The target was a YhbY family RNA-binding protein from Thermoprotei.

Target sequence: MQKSRKVINTILGSPHIRIGKKGINENVIESVKEILKNEGVIKIRIMKSFKRNYGLEINEIASKVAELVDGEVRDIRGNTFIITKKTVKKRSAAGGI

Starting antibody Fv, numbered sequentially along VH and along VL: VH: EVQLQQSGPELVKPGASVKISCKTSGYTLTNYIIYWVKQSLGKSLEWIGGNNLKFNRITYKQFFKGKATLTVDKSSSTAYMELRSLTSEDSAVYYCARQSVSPRKGDHFWGQGTSVTVSS VL: DIVMTQSQKFMSTSVGDRVSVTCKSSQNLFPYVAWYQQKPGQSPKALIYSATSRQSGVPDHFTGSGSGTDFTLTISNVQSADLAEYFCQQQFFYPETFGGGTKLEIK

The two are predicted to dock like this:
């Protein structure tokens, strides 16, 4: 699926949230949900102090966070990933197509 | 009833290998982790390794690298764990478990366990 | 590896009481914690996922809570059938480590 202009602009911008030494907690998750609700897109950076050497790759981290907040992973670059709201299916007109 | 069906008990001699099977009742593999747990008598649960079927990635706890080998036969929806070079310290109950990769889904199920007894 | 600490190895309670089983992680990973019940001679049974959500079929007197590194399983109105060992597990990092367990005895 082709990336939207909003996603592309978010790739180029600063991360909304950095996850580091303190890890993932309730405040981080609520902030992700709020930004996603208000902006429809969020960029997250995993800092080196977040101890990823416990056998996790960035795509697995991104998947866990996106699934928790009912979002979709749209981009992964180095230690950053972008989540958007899930696409809502449009209803067809009542049988008239 | 138990959704994951494990193979039966094993009584074996030191140095042998065993291969434990874990058959799922459904064929839904892409969004699950199948992992294995050791429980020695009177002790806690120890994570051995897992196969993340969403990303086709197998991860072992360091201690079990070289001891355990995890495989999956997708056509039969059966996961396997092989334990090699058995010693009395490998005597335990071994469980398989199916965990959703989504933290929002509560369909975490365990097999009934397979007892492995290593005796001289 | 992430350490999950259940500092209370044994707890004793009475039918009708409220008891709280605690679990502390070595790193913030809320809400990626599960709770399991293991009755004598049985396999573990999932109670709680995502720190606070009950798995289907689990009675509502089991409640999960937590923030940061601190997680709690609360058993309200304890029943004799709640005699079991309770384990926490973190489900974010590999290996997906378990707590040492808390054995609940009913007086």
């Amino acid at each position: 699926m082709q990336k939207s202009r909003k996603v592309i602009n978010t790739i180029l911008g600063s991360p909304h949230i950095r996850i580091g030494k303190k890890g993932i907690n309730e405040n981080v998750i609520e902030s992700v949900k709020e930004i996603l609700k208000n902006e429809g897109v969020i960029k997250i950076r995993i800092m080196k102090s977040f101890k990823r050497n416990y056998g996790l790759e960035i795509n697995e981290i991104a998947s866990k966070v996106a699934e928790l907040v009912d979002g979709e992973v749209r981009d992964i670059r180095g230690n950053t990933f972008i989540i958007t709201k899930k696409t809502v299916k449009k209803r067809s007109a009542a049988g008239g197509i | 009833e138990v959704q994951l069906q494990q193979s039966g008990p094993e009584l074996v001699k030191p140095g042998a290998s065993v291969k434990i099977s874990c058959k799922t009742s459904g064929y839904t593999l892409t969004n699950y982790i199948i992992y294995w747990v050791k429980q020695s008598l009177g002790k806690s649960l120890e994570w051995i390794g897992g196969n993340n079927l969403k990303f086709n990635r197998i991860t072992y706890k360091q201690f079990f690298k070289g001891k355990a080998t995890l495989t999956v036969d997708k056509s039969s929806s059966t996961a396997y764990m092989e334990l090699r070079s058995l010693t009395s310290e490998d005597s335990a109950v071994y469980y398989c478990a199916r965990q959703s990769v989504s933290p929002r889904k509560g369909d975490h199920f365990w097999g009934q366990g397979t007892s492995v007894t290593v005796s001289s | 590896d992430i350490v999950m600490t259940q500092s209370q190895k044994f707890m004793s309670t009475s039918v009708g009481d409220r008891v709280s089983v605690t679990c502390k992680s070595s790193q913030n990973l809320f809400p990626y914690v599960a709770w399991y019940q293991q009755k004598p001679g049985q396999s573990p049974k999932a109670l709680i996922y995502s720190a606070t959500s009950r798995q289907s079929g689990v009675p509502d007197h089991f409640t999960g809570s937590g923030s940061g590194t601190d997680f709690t399983l609360t058993i309200s109105n304890v029943q004799s059938a709640d005699l079991a060992e309770y384990f926490c597990q973190q489900q974010f990092f590999y290996p997906e480590t378990f707590g040492g367990g808390t054995k609940l005895e009913i007086k």

Every structure and change in binding described here was predicted, not measured.

The first trial combined VH N52->H and VH F55->L, and the variant was predicted to associate far less readily than the starting design, which remained the running best. The phenylalanine had rested on target N59, E60 and S63, while the asparagine only grazed E60. The variant could not be placed reliably, so there were no new contacts to interpret.

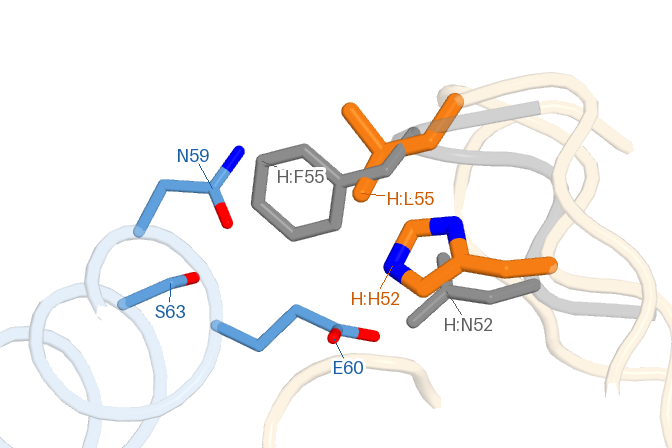
VH N52->H and F55->L overlaid on the earlier pose near target N59, E60 and S63, with old side chains gray, new ones orange and target residues blue. Only one of the repeated predictions is pictured each time, with dashes for its possible hydrogen bonds; the discussion ignores those that don't recur across predictions.

When VL F93->V was introduced, predicted binding weakened. This CDR-L3 phenylalanine had lain against target F50, Y54 and L56. Valine kept the latter two but was apparently too short to reach F50, and VH K54 also lost its bonds to target S63 and E67.

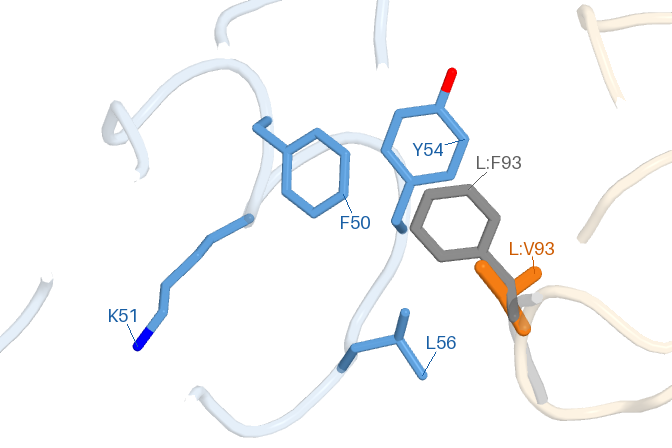
VL F93->V beside target F50, Y54 and L56.

Pairing VH K54->D with VL Y94->I was unfavorable for modelled binding. Aspartate gave up the lysine's hydrogen bond to target S63 and salt bridge to E67, whose charge it shared. Isoleucine preserved the tyrosine's backbone bond to target Y54 and contact with L56, but not its hydrogen bond to E60. Either loss could have been responsible.

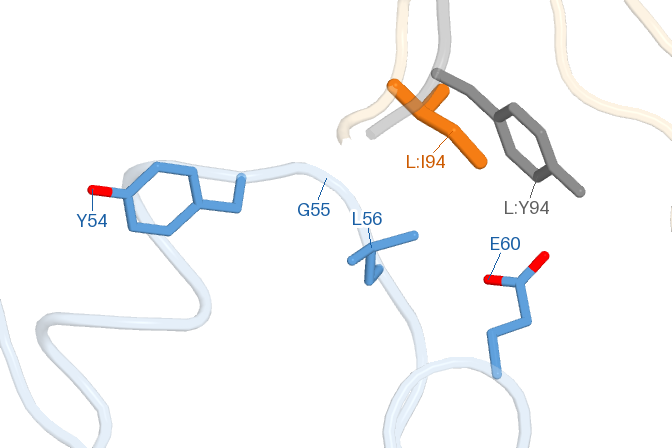
VL Y94->I beside target Y54, L56 and E60.

The VH F55->Y variant was computed to bind far less readily than the running best. The ring left target N59, E60 and S63 for E67, the pose shifted, and VH K54 and R57 both lost hydrogen bonds. The original seat on the helix seemed unable to accommodate an added hydroxyl.

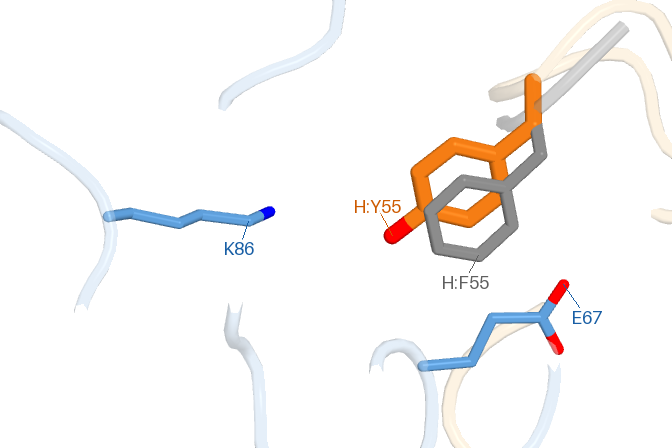
VH F55->Y near target E67 and K86, with the old binder overlaid on the new pose.

With VH F55->L and VL Y94->G introduced together, predicted binding fell sharply. Leucine still covered target N59, E60 and S63 and added a backbone bond to N59, but glycine retained none of the tyrosine's hold on target Y54, L56 and E60, and the pose moved. A more flexible CDR-L3 may have contributed, although the trial did not separate the replacements.

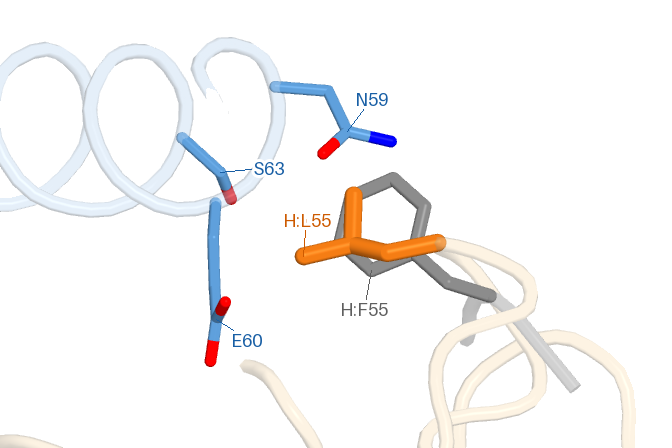
VH F55->L beside target N59, E60 and S63.

VH F55->S with VL F92->L was strongly unfavorable in the prediction. Serine made no lasting contact where the ring had been. VL F92 had touched target I24, F50, L56, I61 and K64, whereas leucine reached only I24. Both chains thus lost packing at once, which plausibly explained the accompanying shift in pose.

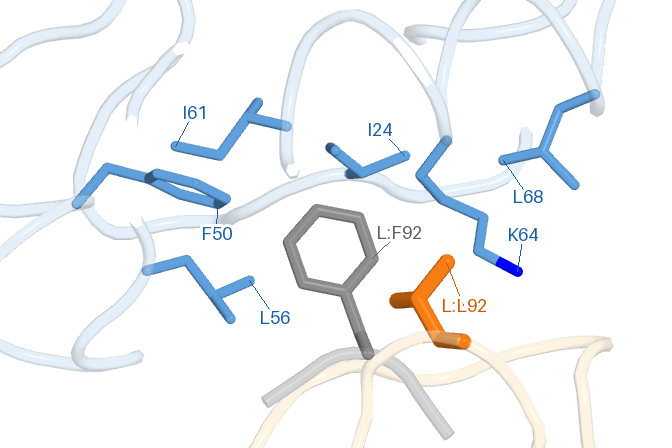
VL F92->L among target I24, F50, L56, I61 and K64.

The next trial made VL F93->Y, and this variant was predicted to associate more readily, becoming the running best. The ring kept its contacts with target F50, Y54 and L56, and the residue gained a hydrogen bond to the backbone of target I24. The hydroxyl probably supplied a polar anchor at the edge of this hydrophobic patch without sacrificing its packing.

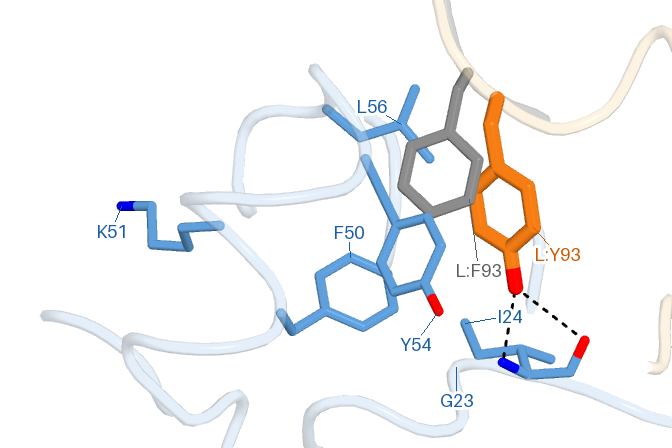
VL F93->Y beside target I24, F50, Y54 and L56.

When VH N52->R and VH F55->K went into that design, computed binding was greatly weakened. The asparagine had been hydrogen bonded to target E60 in the running best, but arginine merely brushed E60 and S63. Lysine lost the ring's packing, and VH R57 lost its salt bridge to target E60. Neither new positive charge found an acidic partner.

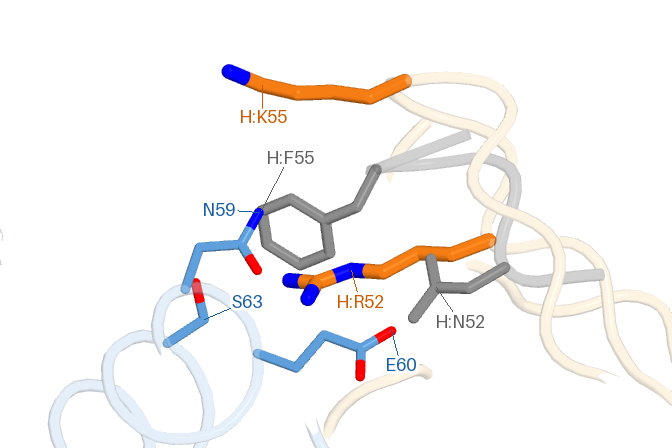
VH N52->R and F55->K beside target N59, E60 and S63.

VL F92->L alone was neutral for predicted binding and was not kept. Its contacts shrank from target I24, K64 and L68 to just I24, while VL Y32 and Q91 gained hydrogen bonds to target K64. The ring therefore looked dispensable here, which cast suspicion on VH F55->S in the earlier pair, though the background had since changed.

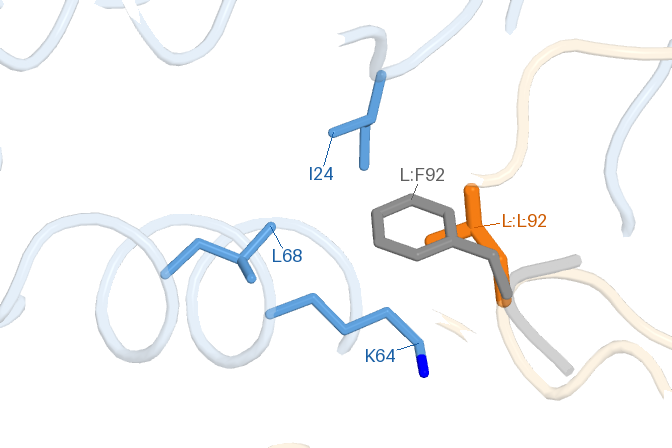
VL F92->L beside target I24, K64 and L68.

A variant carrying VL F30->L and VL P31->L was modelled as binding more readily, and both replacements were carried forward. At VL position 30, leucine retained target N25 and E26 and traded I29 and L68 for I24, while position 31 made no persistent contact before or after. VL N28 gained a hydrogen bond to target E26. CDR-L1 may have settled more comfortably, but neither replacement could be credited alone.

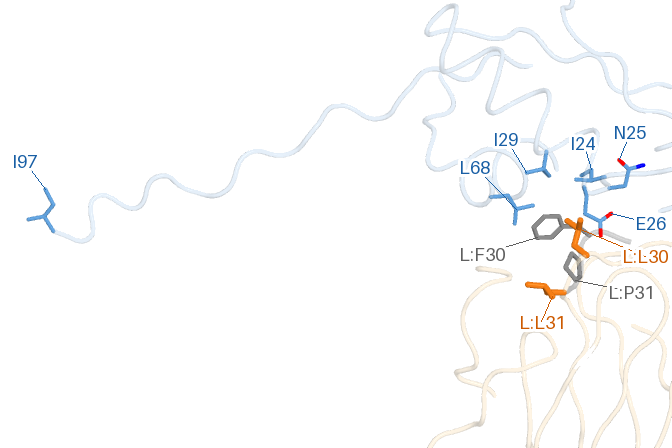
VL F30->L and P31->L near target I24, N25, E26, I29 and L68.

Introducing VL Q27->L left predicted binding essentially unchanged, so the glutamine stayed. It had both touched and hydrogen bonded to target Y54. Leucine lay against Y54 and K22 without that bond, and VL I2 lost contact with target Y54. The gains and losses apparently cancelled.

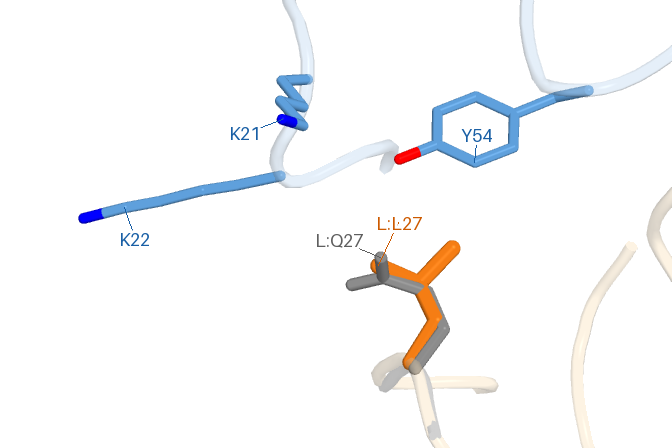
VL Q27->L beside target K21, K22 and Y54.

VH N52->R on its own was highly unfavorable for computed binding. The hydrogen bond to target E60 gave way to simple packing, with no salt bridge, and VH R104 lost its salt bridge to target D70. Together with the earlier histidine and arginine variants, this suggested that a small polar side chain fitted here better than a bulky one, even one of complementary charge.

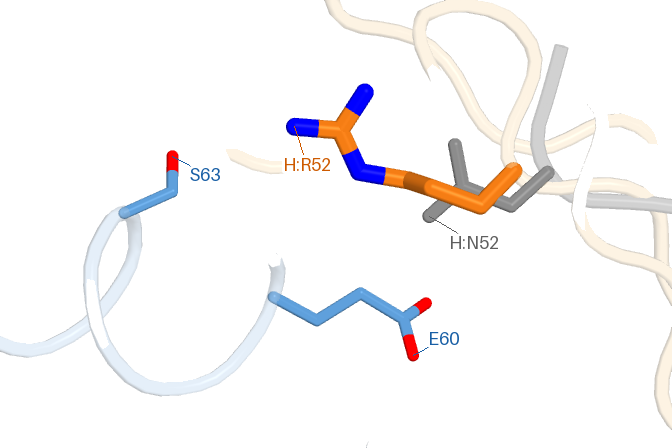
VH N52->R beside target E60 and S63.

Combining VH P103->I with VL F92->L gave a variant expected to associate more readily, and it became the running best. Isoleucine kept the proline's contact with target E67 and added a backbone hydrogen bond to it, plausibly through the amide hydrogen that proline lacks. The leucine touched only target K64, and VL Y94 regained its bond to target E60. Since VL F92->L had been neutral before, the CDR-H3 replacement was the likelier cause, though it was never tested alone.

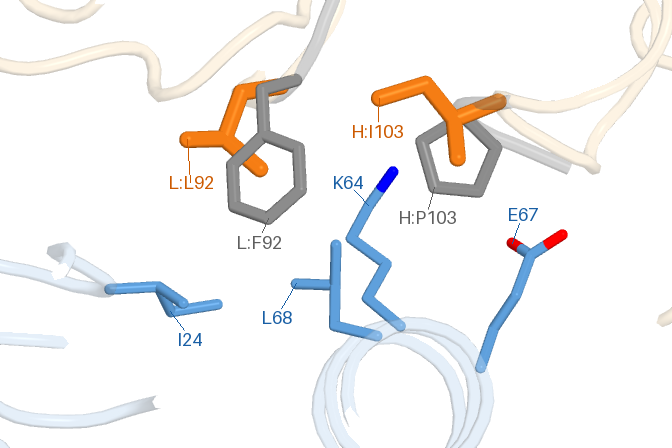
VH P103->I and VL F92->L near target I24, K64, E67 and L68.

When VL Y32->F and VL Y93->D were introduced, modelled binding weakened. The new phenylalanine kept target L68 and added K64. Aspartate still touched target Y54 and bonded to the G55 backbone, but lost F50, L56 and the bond to I24. A short, charged side chain on that hydrophobic patch was the more probable liability.

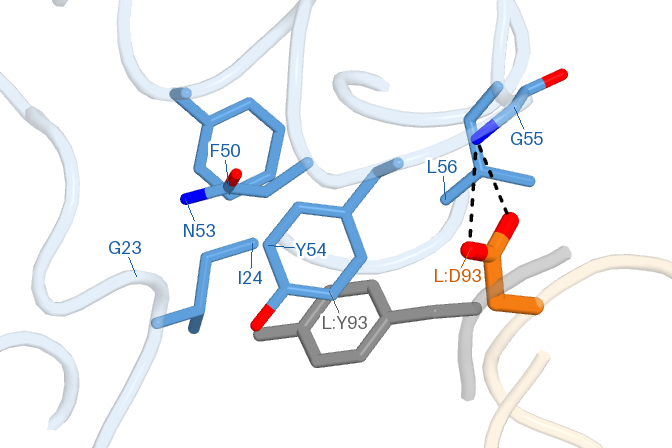
VL Y93->D beside target I24, F50, Y54, G55 and L56.

VH R104->K with VL Y93->F was predicted to be unfavorable. Lysine stayed against target E67 but lost the arginine's bond to that residue's backbone and its salt bridge to D70. Phenylalanine preserved the aromatic packing while giving up the bond to target I24. Each replacement removed polar contacts, so this trial alone could not apportion the cost.

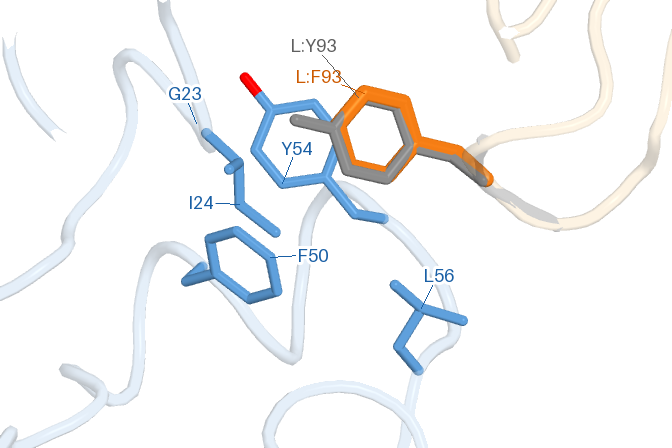
VL Y93->F beside target I24, F50, Y54 and L56.

The variant with VH Y32->I and VH R104->K was computed to bind about as readily as the running best, and was not adopted. VH position 32 had no stable target contact with either side chain, and lysine only skimmed target E67 and D70. Unless the isoleucine compensated indirectly, the arginine's bonds mattered little, which pointed to the missing VL Y93 hydroxyl in the preceding trial.

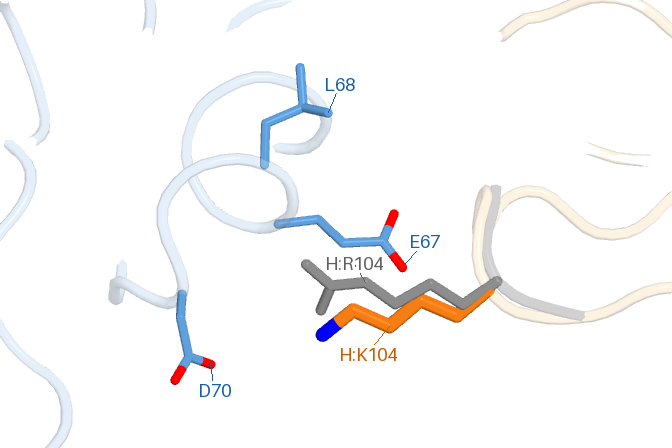
VH R104->K beside target E67, L68 and D70.

The best design overall carried VH P103->I and VL F30->L, P31->L, F92->L and F93->Y. It was predicted to bind far better than the starting design, with a confidently modelled interface.

Final sequences: VH: EVQLQQSGPELVKPGASVKISCKTSGYTLTNYIIYWVKQSLGKSLEWIGGNNLKFNRITYKQFFKGKATLTVDKSSSTAYMELRSLTSEDSAVYYCARQSVSIRKGDHFWGQGTSVTVSS VL: DIVMTQSQKFMSTSVGDRVSVTCKSSQNLLLYVAWYQQKPGQSPKALIYSATSRQSGVPDHFTGSGSGTDFTLTISNVQSADLAEYFCQQQLYYPETFGGGTKLEIK

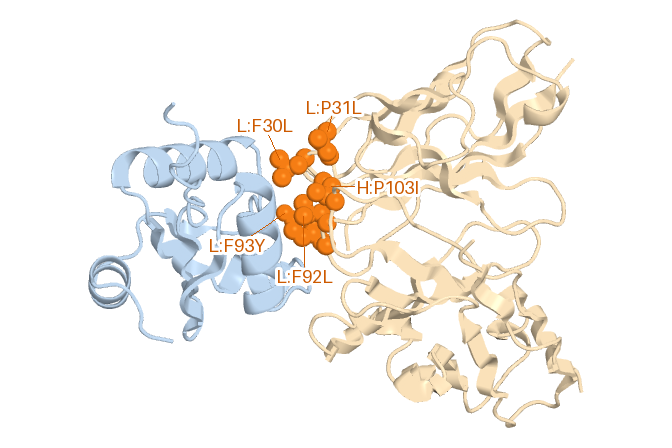
The whole final complex, with the target pale blue, the binder pale orange and side chains that differ from the start as orange spheres.

Against this target, the predictions most clearly favored tyrosine at VL 93, covering target F50, Y54 and L56 while bonding to the I24 backbone, and phenylalanine at VH 55, lying on target N59, E60 and S63. Around those rings they favored polar partners for the target's acidic residues: a compact VH N52 and VL Y94 for E60, VH R57 for E57 and E60, and VH S102 and the backbone of VH I103 for E67. Of these, VH R57 and S102 were never varied. Leucines at VL 30 and 31 helped as a pair, while VL 27 and 92 tolerated leucine and VH 104 appeared to tolerate lysine.

The predictions disfavored short or acidic side chains at VL 93, bulk at VH 52, and replacing VH K54 and VL Y94 together. Every variant that altered VH F55 was modelled as far weaker, even when the only difference was a hydroxyl.